A minibinder against thioredoxin, swap by swap

The starting design was a 93-residue minibinder that laid its first helix across thioredoxin from 16SrIV, covering a short target helix and the loops beside it. The structures and binding changes described here were all computed, and none was observed in an experiment.

Target sequence: MINNNKQKDFTDIQEIINNKKLILIDFYANWCNPCKKLSPILDKVAKKENIELIKIDIDKYPTLTAKQNITNFPTLVLFKNGKEIARKIGFQNYEEIILFLNNYK

Starting binder: MLYEYAATVILDDAREGKRTVIRARARDSDEKVAIMELLIKISRALGQSSPEVARVLQRAMERARRDGVARVRHEDEDGDVVTVIVRRRELPQ

Computed backbone of the complex, before any changes:
């Protein structure tokens, strides 16, 4: 039976993004200070823009993170209709995230 | 088959004259996952994500995947130096 911590790992991003029209995914770590600064900004943006936001802890989901070719933290990935349409690497302020989202709404 | 990647990352800070040494290893039956877990462990030890370290580490891992071992050194415009040594092993399960 499943006794491996890696068995908890989502292995396919489609498990998260399938059936979603527009969804923002934040790949973060609890030890990452830029990630900690970004997190509350994302909450405000998601509420303002009425967009679904999922935050993925890279320590809990290393397989999913690897398959998405995430090489730096934080990384924001925007999915529309089941497909990645854009990503941003590193810290982004409120206005940068708003602009990023408005390019694809 | 298990793939093990072991790395030593040496950071020489030119401004403070400080050397930081990080050693980590990771293994997984999926080689891409072993590489990602190694990146995560090193980034955690640094307490932050470093694009330069990640880039040098990834290059070292690619060379180690080919050659079994690699040493990659990068000096930036500020004189800071990143040295990454990676060793790759295949282990029977």
């Amino acid at each position: 039976m499943i006794n491996n911590n890696k068995q908890k790992d989502f292995t396919d991003i489609q498990e998260i993004i399938n059936n979603k029209k527009l969804i923002l995914i934040d790949f973060y770590a609890n030890w990452c200070n830029p990630c900690k600064k970004l997190s509350p900004i994302l909450d405000k943006v998601a509420k303002k823009e009425n967009i679904e936001l999922i935050k993925i802890d890279i320590d809990k989901y290393p397989t999913l993170t690897a398959k998405q070719n995430i090489t730096n933290f934080p990384t924001l990935v925007l999915f529309k209709n089941g497909k990645e349409i854009a990503r941003k690497i590193g810290f982004q302020n409120y206005e940068e995230i708003i602009l990023f989202l408005n390019n694809y709404k | 088959m298990l793939y093990e990647y072991a790395a030593t990352v040496i950071l020489d800070d030119a401004r403070e004259g400080k050397r930081t040494v990080i050693r980590a290893r990771a293994r997984d039956s999926d080689e891409k996952v072993a590489i990602m877990e190694l990146l995560i462990k090193i980034s955690r030890a640094l307490g932050q994500s470093s694009p330069e370290v990640a880039r040098v580490l990834q290059r070292a891992m690619e060379r180690a995947r080919r050659d079994g071992v690699a040493r990659v050194r990068h000096e930036d415009e500020d004189g800071d130096v990143v040295t990454v040594i990676v060793r790759r092993r295949e282990l029977p399960q």

Along that first helix, binder Val33 rested on target Thr63, and binder Met36 on target Thr65 and Ala66. The next turns faced the target's loops, with binder Leu39 against target Thr71 and binder Ile40 against target Ile58. Binder Ser43 and Arg44 lay on target Trp31, and the arginine also made a salt bridge to target Asp59. In the following loop, binder Ser49 sat against target Asn72 and Phe73, hydrogen bonding to the asparagine and to the phenylalanine's backbone. Binder Pro51, in the second helix, also leaned on Asn72.

The first step introduced E37K and A54S, and predicted affinity rose. Binder Glu37, in the first helix, had only grazed target Pro62, whereas the lysine settled against it. In the second helix, binder Ser54 made a hydrogen bond to the backbone of target Thr71, which an alanine side chain cannot offer. Either gain may have outweighed the loss of binder Pro51's contact with target Asn72. Both swaps were carried forward.

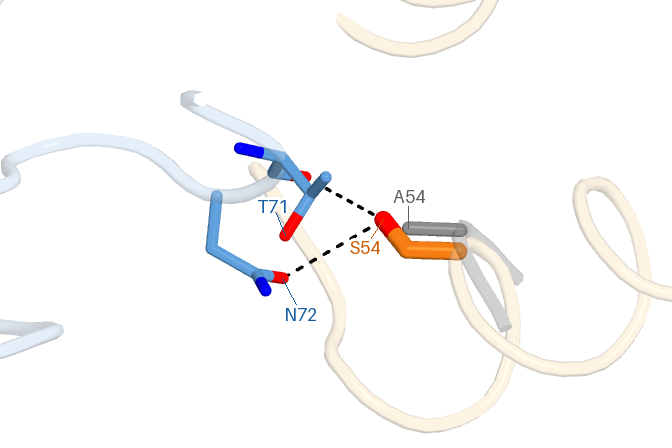
A54S beside target Thr71 and Asn72, with the old side chain in gray, the new one in orange and target residues in blue. Dashes in these pictures mark polar contacts in a single prediction; some don't hold up in repeat predictions, and the text doesn't count them.

With K32R and V33L in the first helix, the complex was predicted to form less readily. Binder Arg32 kept the lysine's contacts with target Ala66 and Asn69 and added a hydrogen bond to the Ala66 backbone. Binder Leu33, however, left target Thr63 for Pro62, while binder Lys37 lost its place on that proline. The larger leucine may have crowded out its neighbour. Neither swap was kept.

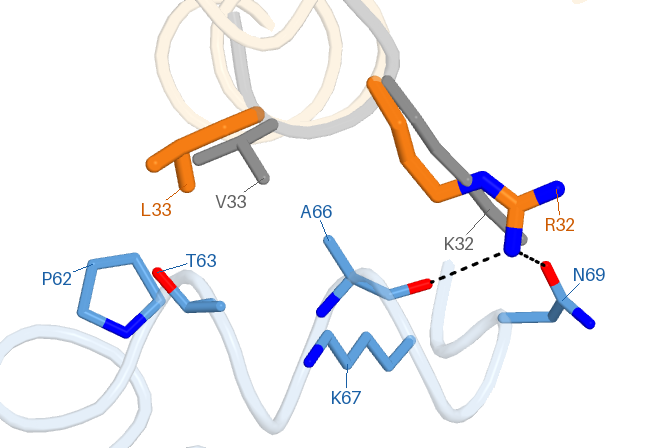
K32R and V33L with target Pro62, Thr63, Ala66, Lys67 and Asn69.

Applied to the best design so far, K32S and R44Q disfavored binding in the model and were dropped. Binder Lys32 had reached across target Ala66 to hydrogen bond with Asn69, but the short serine lost that bond and hardly met Ala66. Binder Gln44 still lay on target Trp31, though without a positive charge near target Asp59. Lost reach or lost charge could have been responsible.

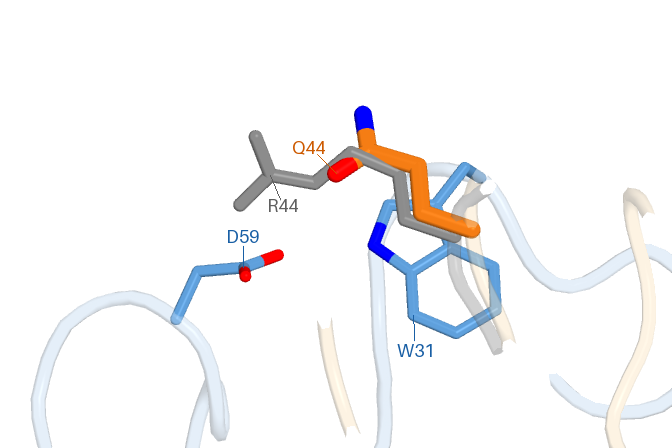
R44Q with target Trp31 and Asp59.

The pair V33S and S43V was a large predicted setback. Binder Ser33 exchanged the valine's packing on target Thr63 for a hydrogen bond, while binder Val43 touched target Trp31 and Phe73 just as the serine had. A bond that competes with water may be a poor trade for nonpolar contact, and a branched valine may sit awkwardly where serine fitted, but the contacts alone did not explain so large a drop.

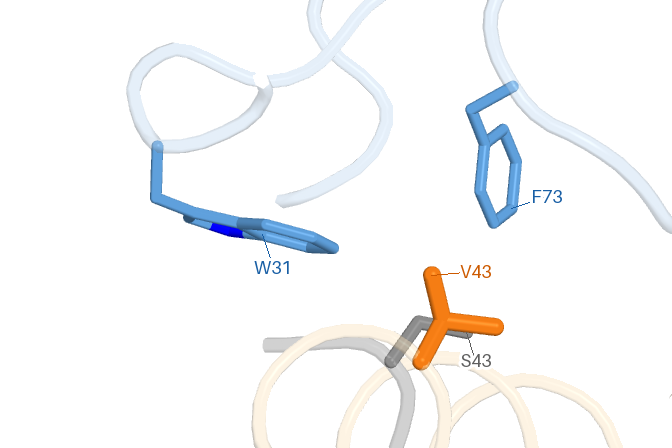
S43V with target Trp31 and Phe73.

Once M36Q and R44E were in the sequence, computed affinity was much lower. Binder Gln36 stayed on target Thr65 and Ala66 and gained a hydrogen bond to the backbone of Ile70, but it put a polar amide where a greasy methionine had been. Binder Glu44 remained on target Trp31 while bringing its negative charge close to target Asp59. Repulsion and the cost of stripping water from the amide were both plausible causes.

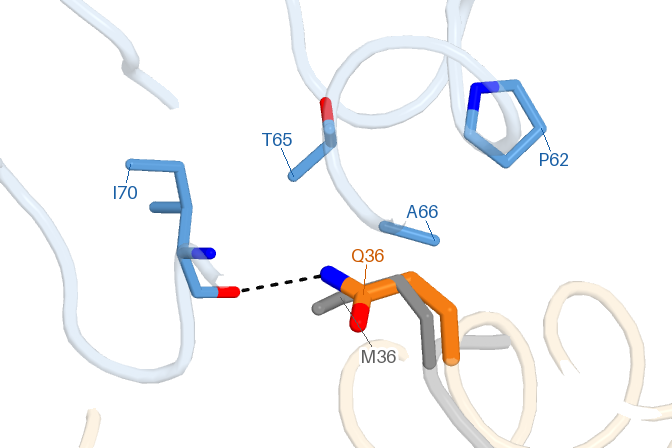
M36Q with target Pro62, Thr65, Ala66 and Ile70.

When the binder took on L39Y and I40L, its complex was expected to form far less readily. Binder Tyr39 still met target Thr71, but binder Leu40 left target Ile58, keeping Pro62 and picking up Thr65, Ala66 and Phe73. The whole binder shifted: its Val33 came off target Thr63, its Lys37 moved from target Pro62 to Thr63, and its Met36 traded target Thr65 for Thr71. Changing shapes in the middle of the helix apparently spoiled the fit along it.

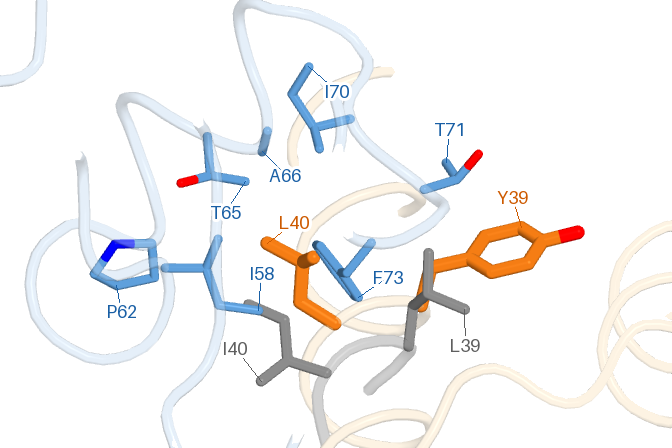
L39Y and I40L with target Ile58, Pro62, Thr65, Ala66, Ile70, Thr71 and Phe73.

In the next step, R44M and S49G worked against predicted binding. Binder Met44 preserved the contact with target Trp31, although it carried no charge. Glycine at binder position 49 gave up both the packing on target Asn72 and the hydrogen bond to the Phe73 backbone. It probably left that loop looser too, though its effect could not be separated from the methionine's.

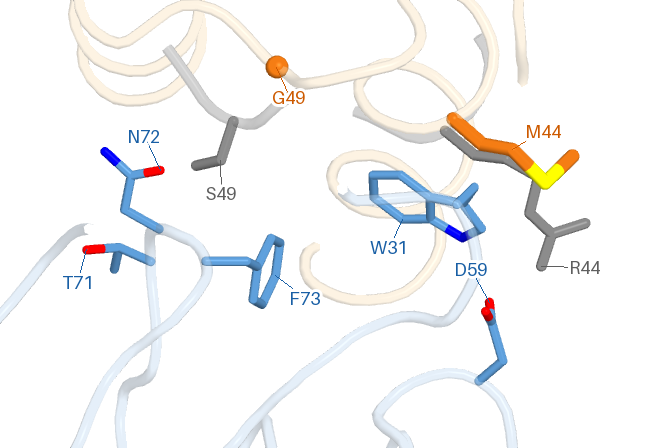
R44M and S49G with target Trp31, Asp59, Thr71, Asn72 and Phe73.

Together, K37E and P51S were a setback in the model. Returning binder position 37 to glutamate reduced its contact with target Pro62 to a graze again, and a new hydrogen bond from binder Ser51 to target Asn72 did not rescue the pair. This fitted a useful role for the lysine, but removing a rigid proline near the start of the second helix may also have cost something.

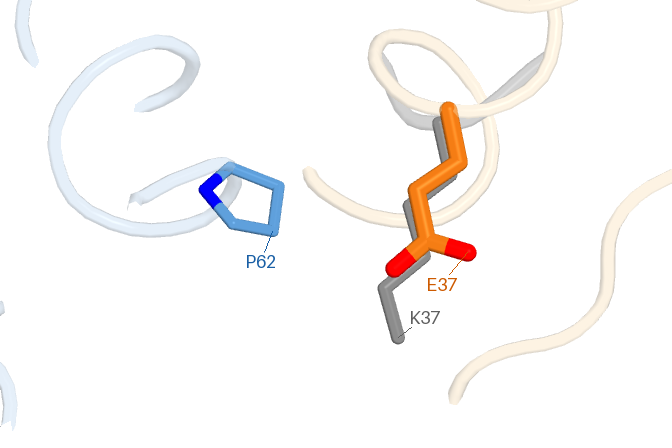
K37E with target Pro62.

With K32Y and Q58N in place, predicted affinity fell. Binder Tyr32 only brushed target Ala66 and lost the hydrogen bond to Asn69, suggesting that a stiff ring could not follow the lysine's path. In the second helix, binder Asn58 stayed against target Thr71 as the longer glutamine had. The visible loss was therefore at position 32, and the design from the first step remained the best so far.

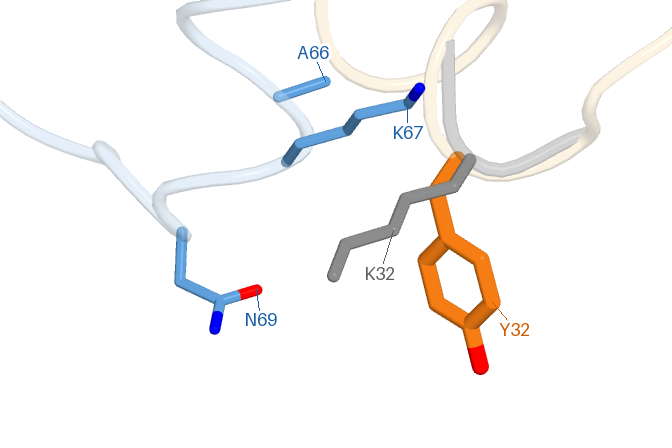
K32Y with target Ala66, Lys67 and Asn69.

After R44K and Q48F, the complex was predicted to form more readily, and both swaps were kept. Binder Lys44 lay on target Trp31 as the arginine had and preserved the positive charge. Binder Phe48, in the loop after the first helix, only skimmed Trp31, like the glutamine before it, so there was no evidence of ring stacking. The contacts did not explain this gain.

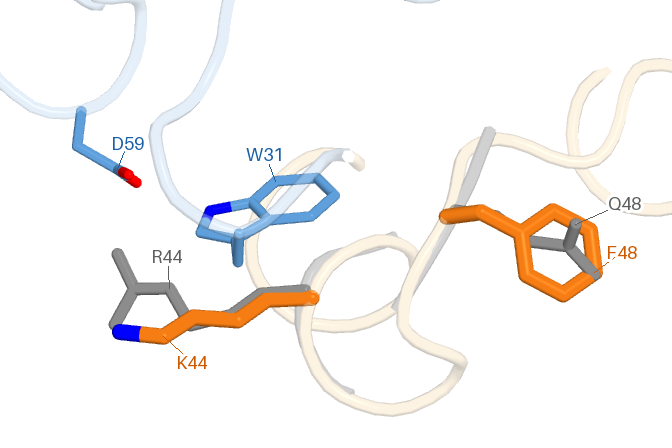
R44K and Q48F with target Trp31 and Asp59.

Made on this new best design, K37V and S54R strongly disfavored modelled binding. Binder Val37 still rested on target Pro62, but binder Arg54 lost the serine's hydrogen bond to the target Thr71 backbone and scarcely touched Asn72. Binder Ser49 also let go of target Phe73, and binder Met36 of target Thr65, although binder Val33 gained target Ala66. Arginine may have been too bulky for a spot where serine allowed a close approach.

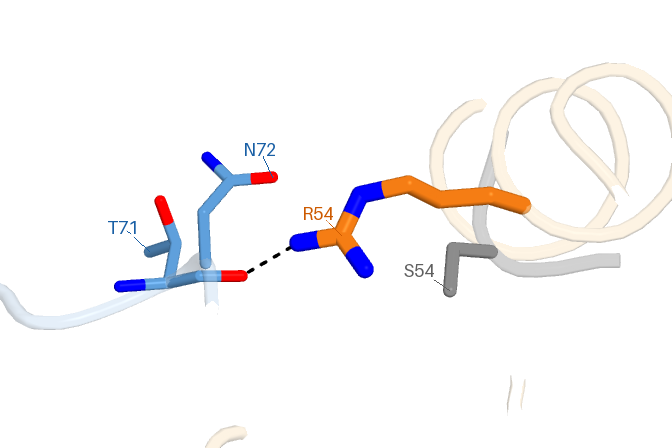
S54R with target Thr71 and Asn72, the old binder laid onto the new pose.

The combination of K44I and S49Y was a large computed setback, even though it added contacts. Binder Ile44 stayed on target Trp31, and binder Tyr49 spread over target Trp31, Cys32 and Phe73, keeping a hydrogen bond to Asn72 but losing the one to the Phe73 backbone. Binder Met36 and Gln58 gained contacts, while binder Leu39 left target Thr71. Extra packing apparently could not replace the serine's backbone bond, the lysine's charge, or both.

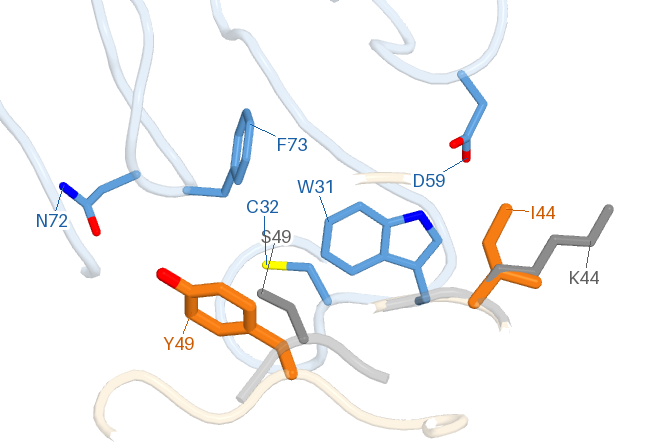
K44I and S49Y with target Trp31, Cys32, Asp59, Asn72 and Phe73, the old binder laid onto the new pose.

Once the sequence carried K44L and Q58H, expected affinity dropped sharply. Binder Leu44 maintained contact with target Trp31, but binder His58 nearly lost target Thr71. Elsewhere, binder Lys32 lost its hydrogen bond to target Asn69, and binder Ile40 gained target Phe73. Every residue tried at position 44 had touched the tryptophan, yet only arginine and lysine appeared in retained designs, which suggested that charge mattered there.

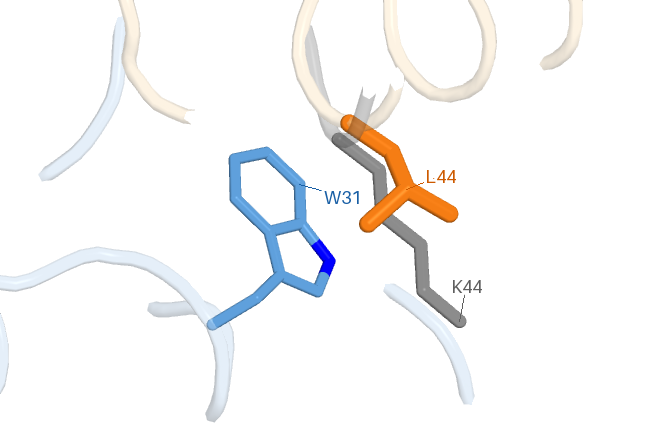
K44L with target Trp31.

Given K32E and L39K, the binder was predicted to form its complex much less readily. Binder Glu32 lost the hydrogen bond to target Asn69 and only grazed Ala66. Binder Lys39 found no lasting partner where leucine had rested on target Thr71, and binder Gln58 came off that threonine as well. A charged group was probably a poor substitute for leucine's nonpolar surface.

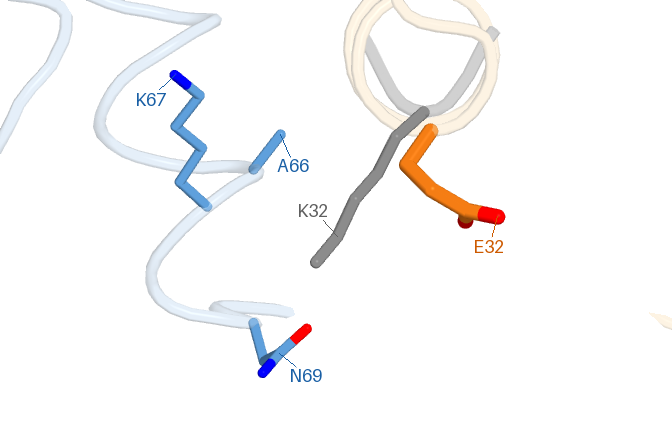
K32E with target Ala66, Lys67 and Asn69.

Added to the best design so far, V33A and S54D weighed heavily against predicted binding. The binder could no longer be placed reliably, so its new contacts were unknown. Alanine would offer less surface to target Thr63 than binder Val33 had. Aspartate normally cannot donate a hydrogen bond, as binder Ser54 presumably did to the target Thr71 backbone. Both explanations remained conjecture.

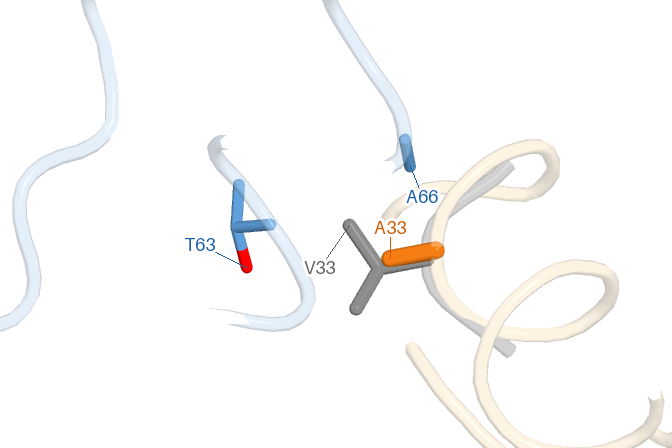
V33A with target Thr63 and Ala66.

The swaps V33Q and S43I were a major setback by prediction, again leaving the binder's placement uncertain. Binder Val33 had fitted against target Thr63, and binder Ser43 against target Trp31, and both replacements were larger. As with the earlier swaps at these two positions, the result was consistent with limited room beside the tryptophan or a preference for valine at 33, without distinguishing them.

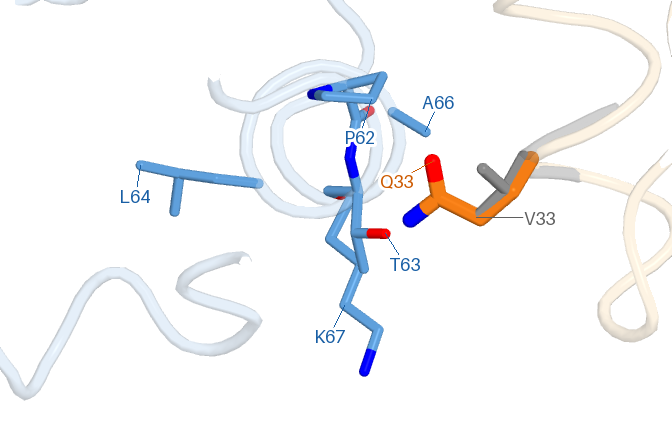
V33Q with target Pro62, Thr63, Leu64, Ala66 and Lys67, the variant laid onto the earlier design's pose.

With D30E and H74D in the sequence, predicted affinity was higher, and both swaps were kept. Binder Asp30, in the loop before the first helix, had made no lasting target contact, whereas the longer glutamate just reached target Thr63 and Lys67. A weak attraction to that lysine was possible. Binder position 74, on the third strand, had no steady target contact before or after, so the structure offered little explanation.

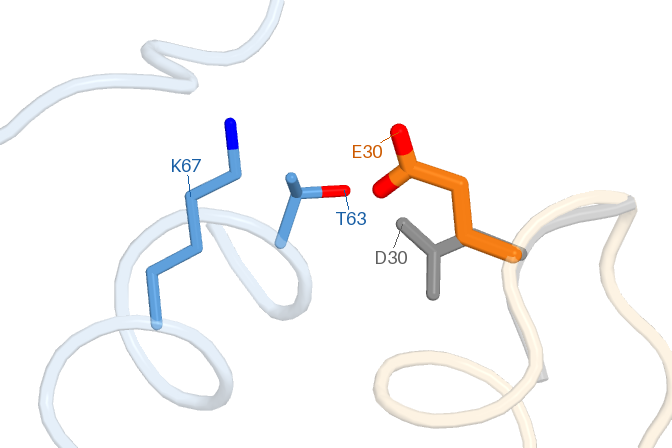
D30E with target Thr63 and Lys67.

That design was the best overall, carrying D30E, E37K, R44K, Q48F, A54S and H74D. It was predicted to bind far better than the start, and its interface was modelled with confidence.

Final binder: MLYEYAATVILDDAREGKRTVIRARARDSEEKVAIMKLLIKISKALGFSSPEVSRVLQRAMERARRDGVARVRDEDEDGDVVTVIVRRRELPQ

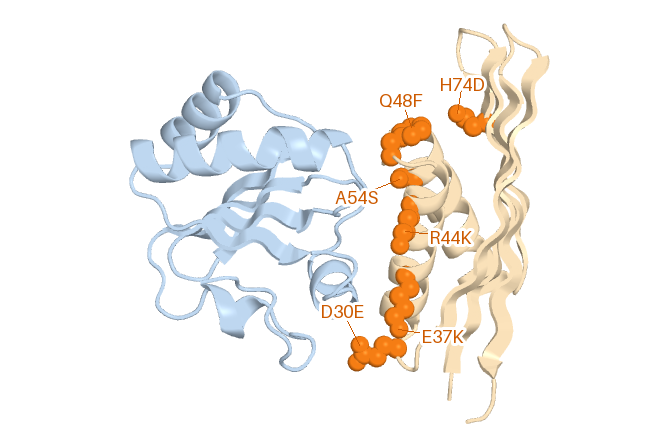
The whole final complex, with the target in pale blue, the binder in pale orange and side chains that differ from the start as orange spheres.

Because the swaps came in pairs, preferences at single positions remained inferences. The predictions favored a first helix with a closely fitted nonpolar face: binder Val33 on target Thr63, binder Met36 on target Thr65, Ala66 and Ile70, binder Leu39 on target Thr71, and binder Ile40 on target Ile58 and Phe73. Around that face they favored long, positive side chains, with binder Lys32 reaching target Asn69, binder Lys37 on target Pro62, and binder Lys44 on target Trp31. Small serines suited the close approaches, at binder position 43 beside target Trp31, and at 49 and 54 for hydrogen bonds to the target loop from Thr71 to Phe73, where binder Gln58 added packing.

The predictions argued against a negative charge near target Asp59, polar or reshaped side chains on the nonpolar face, and bulk in place of those serines. They favored preserving the helix's fit and the hydrogen bonds to the target loop's backbone over gaining new contacts at their expense.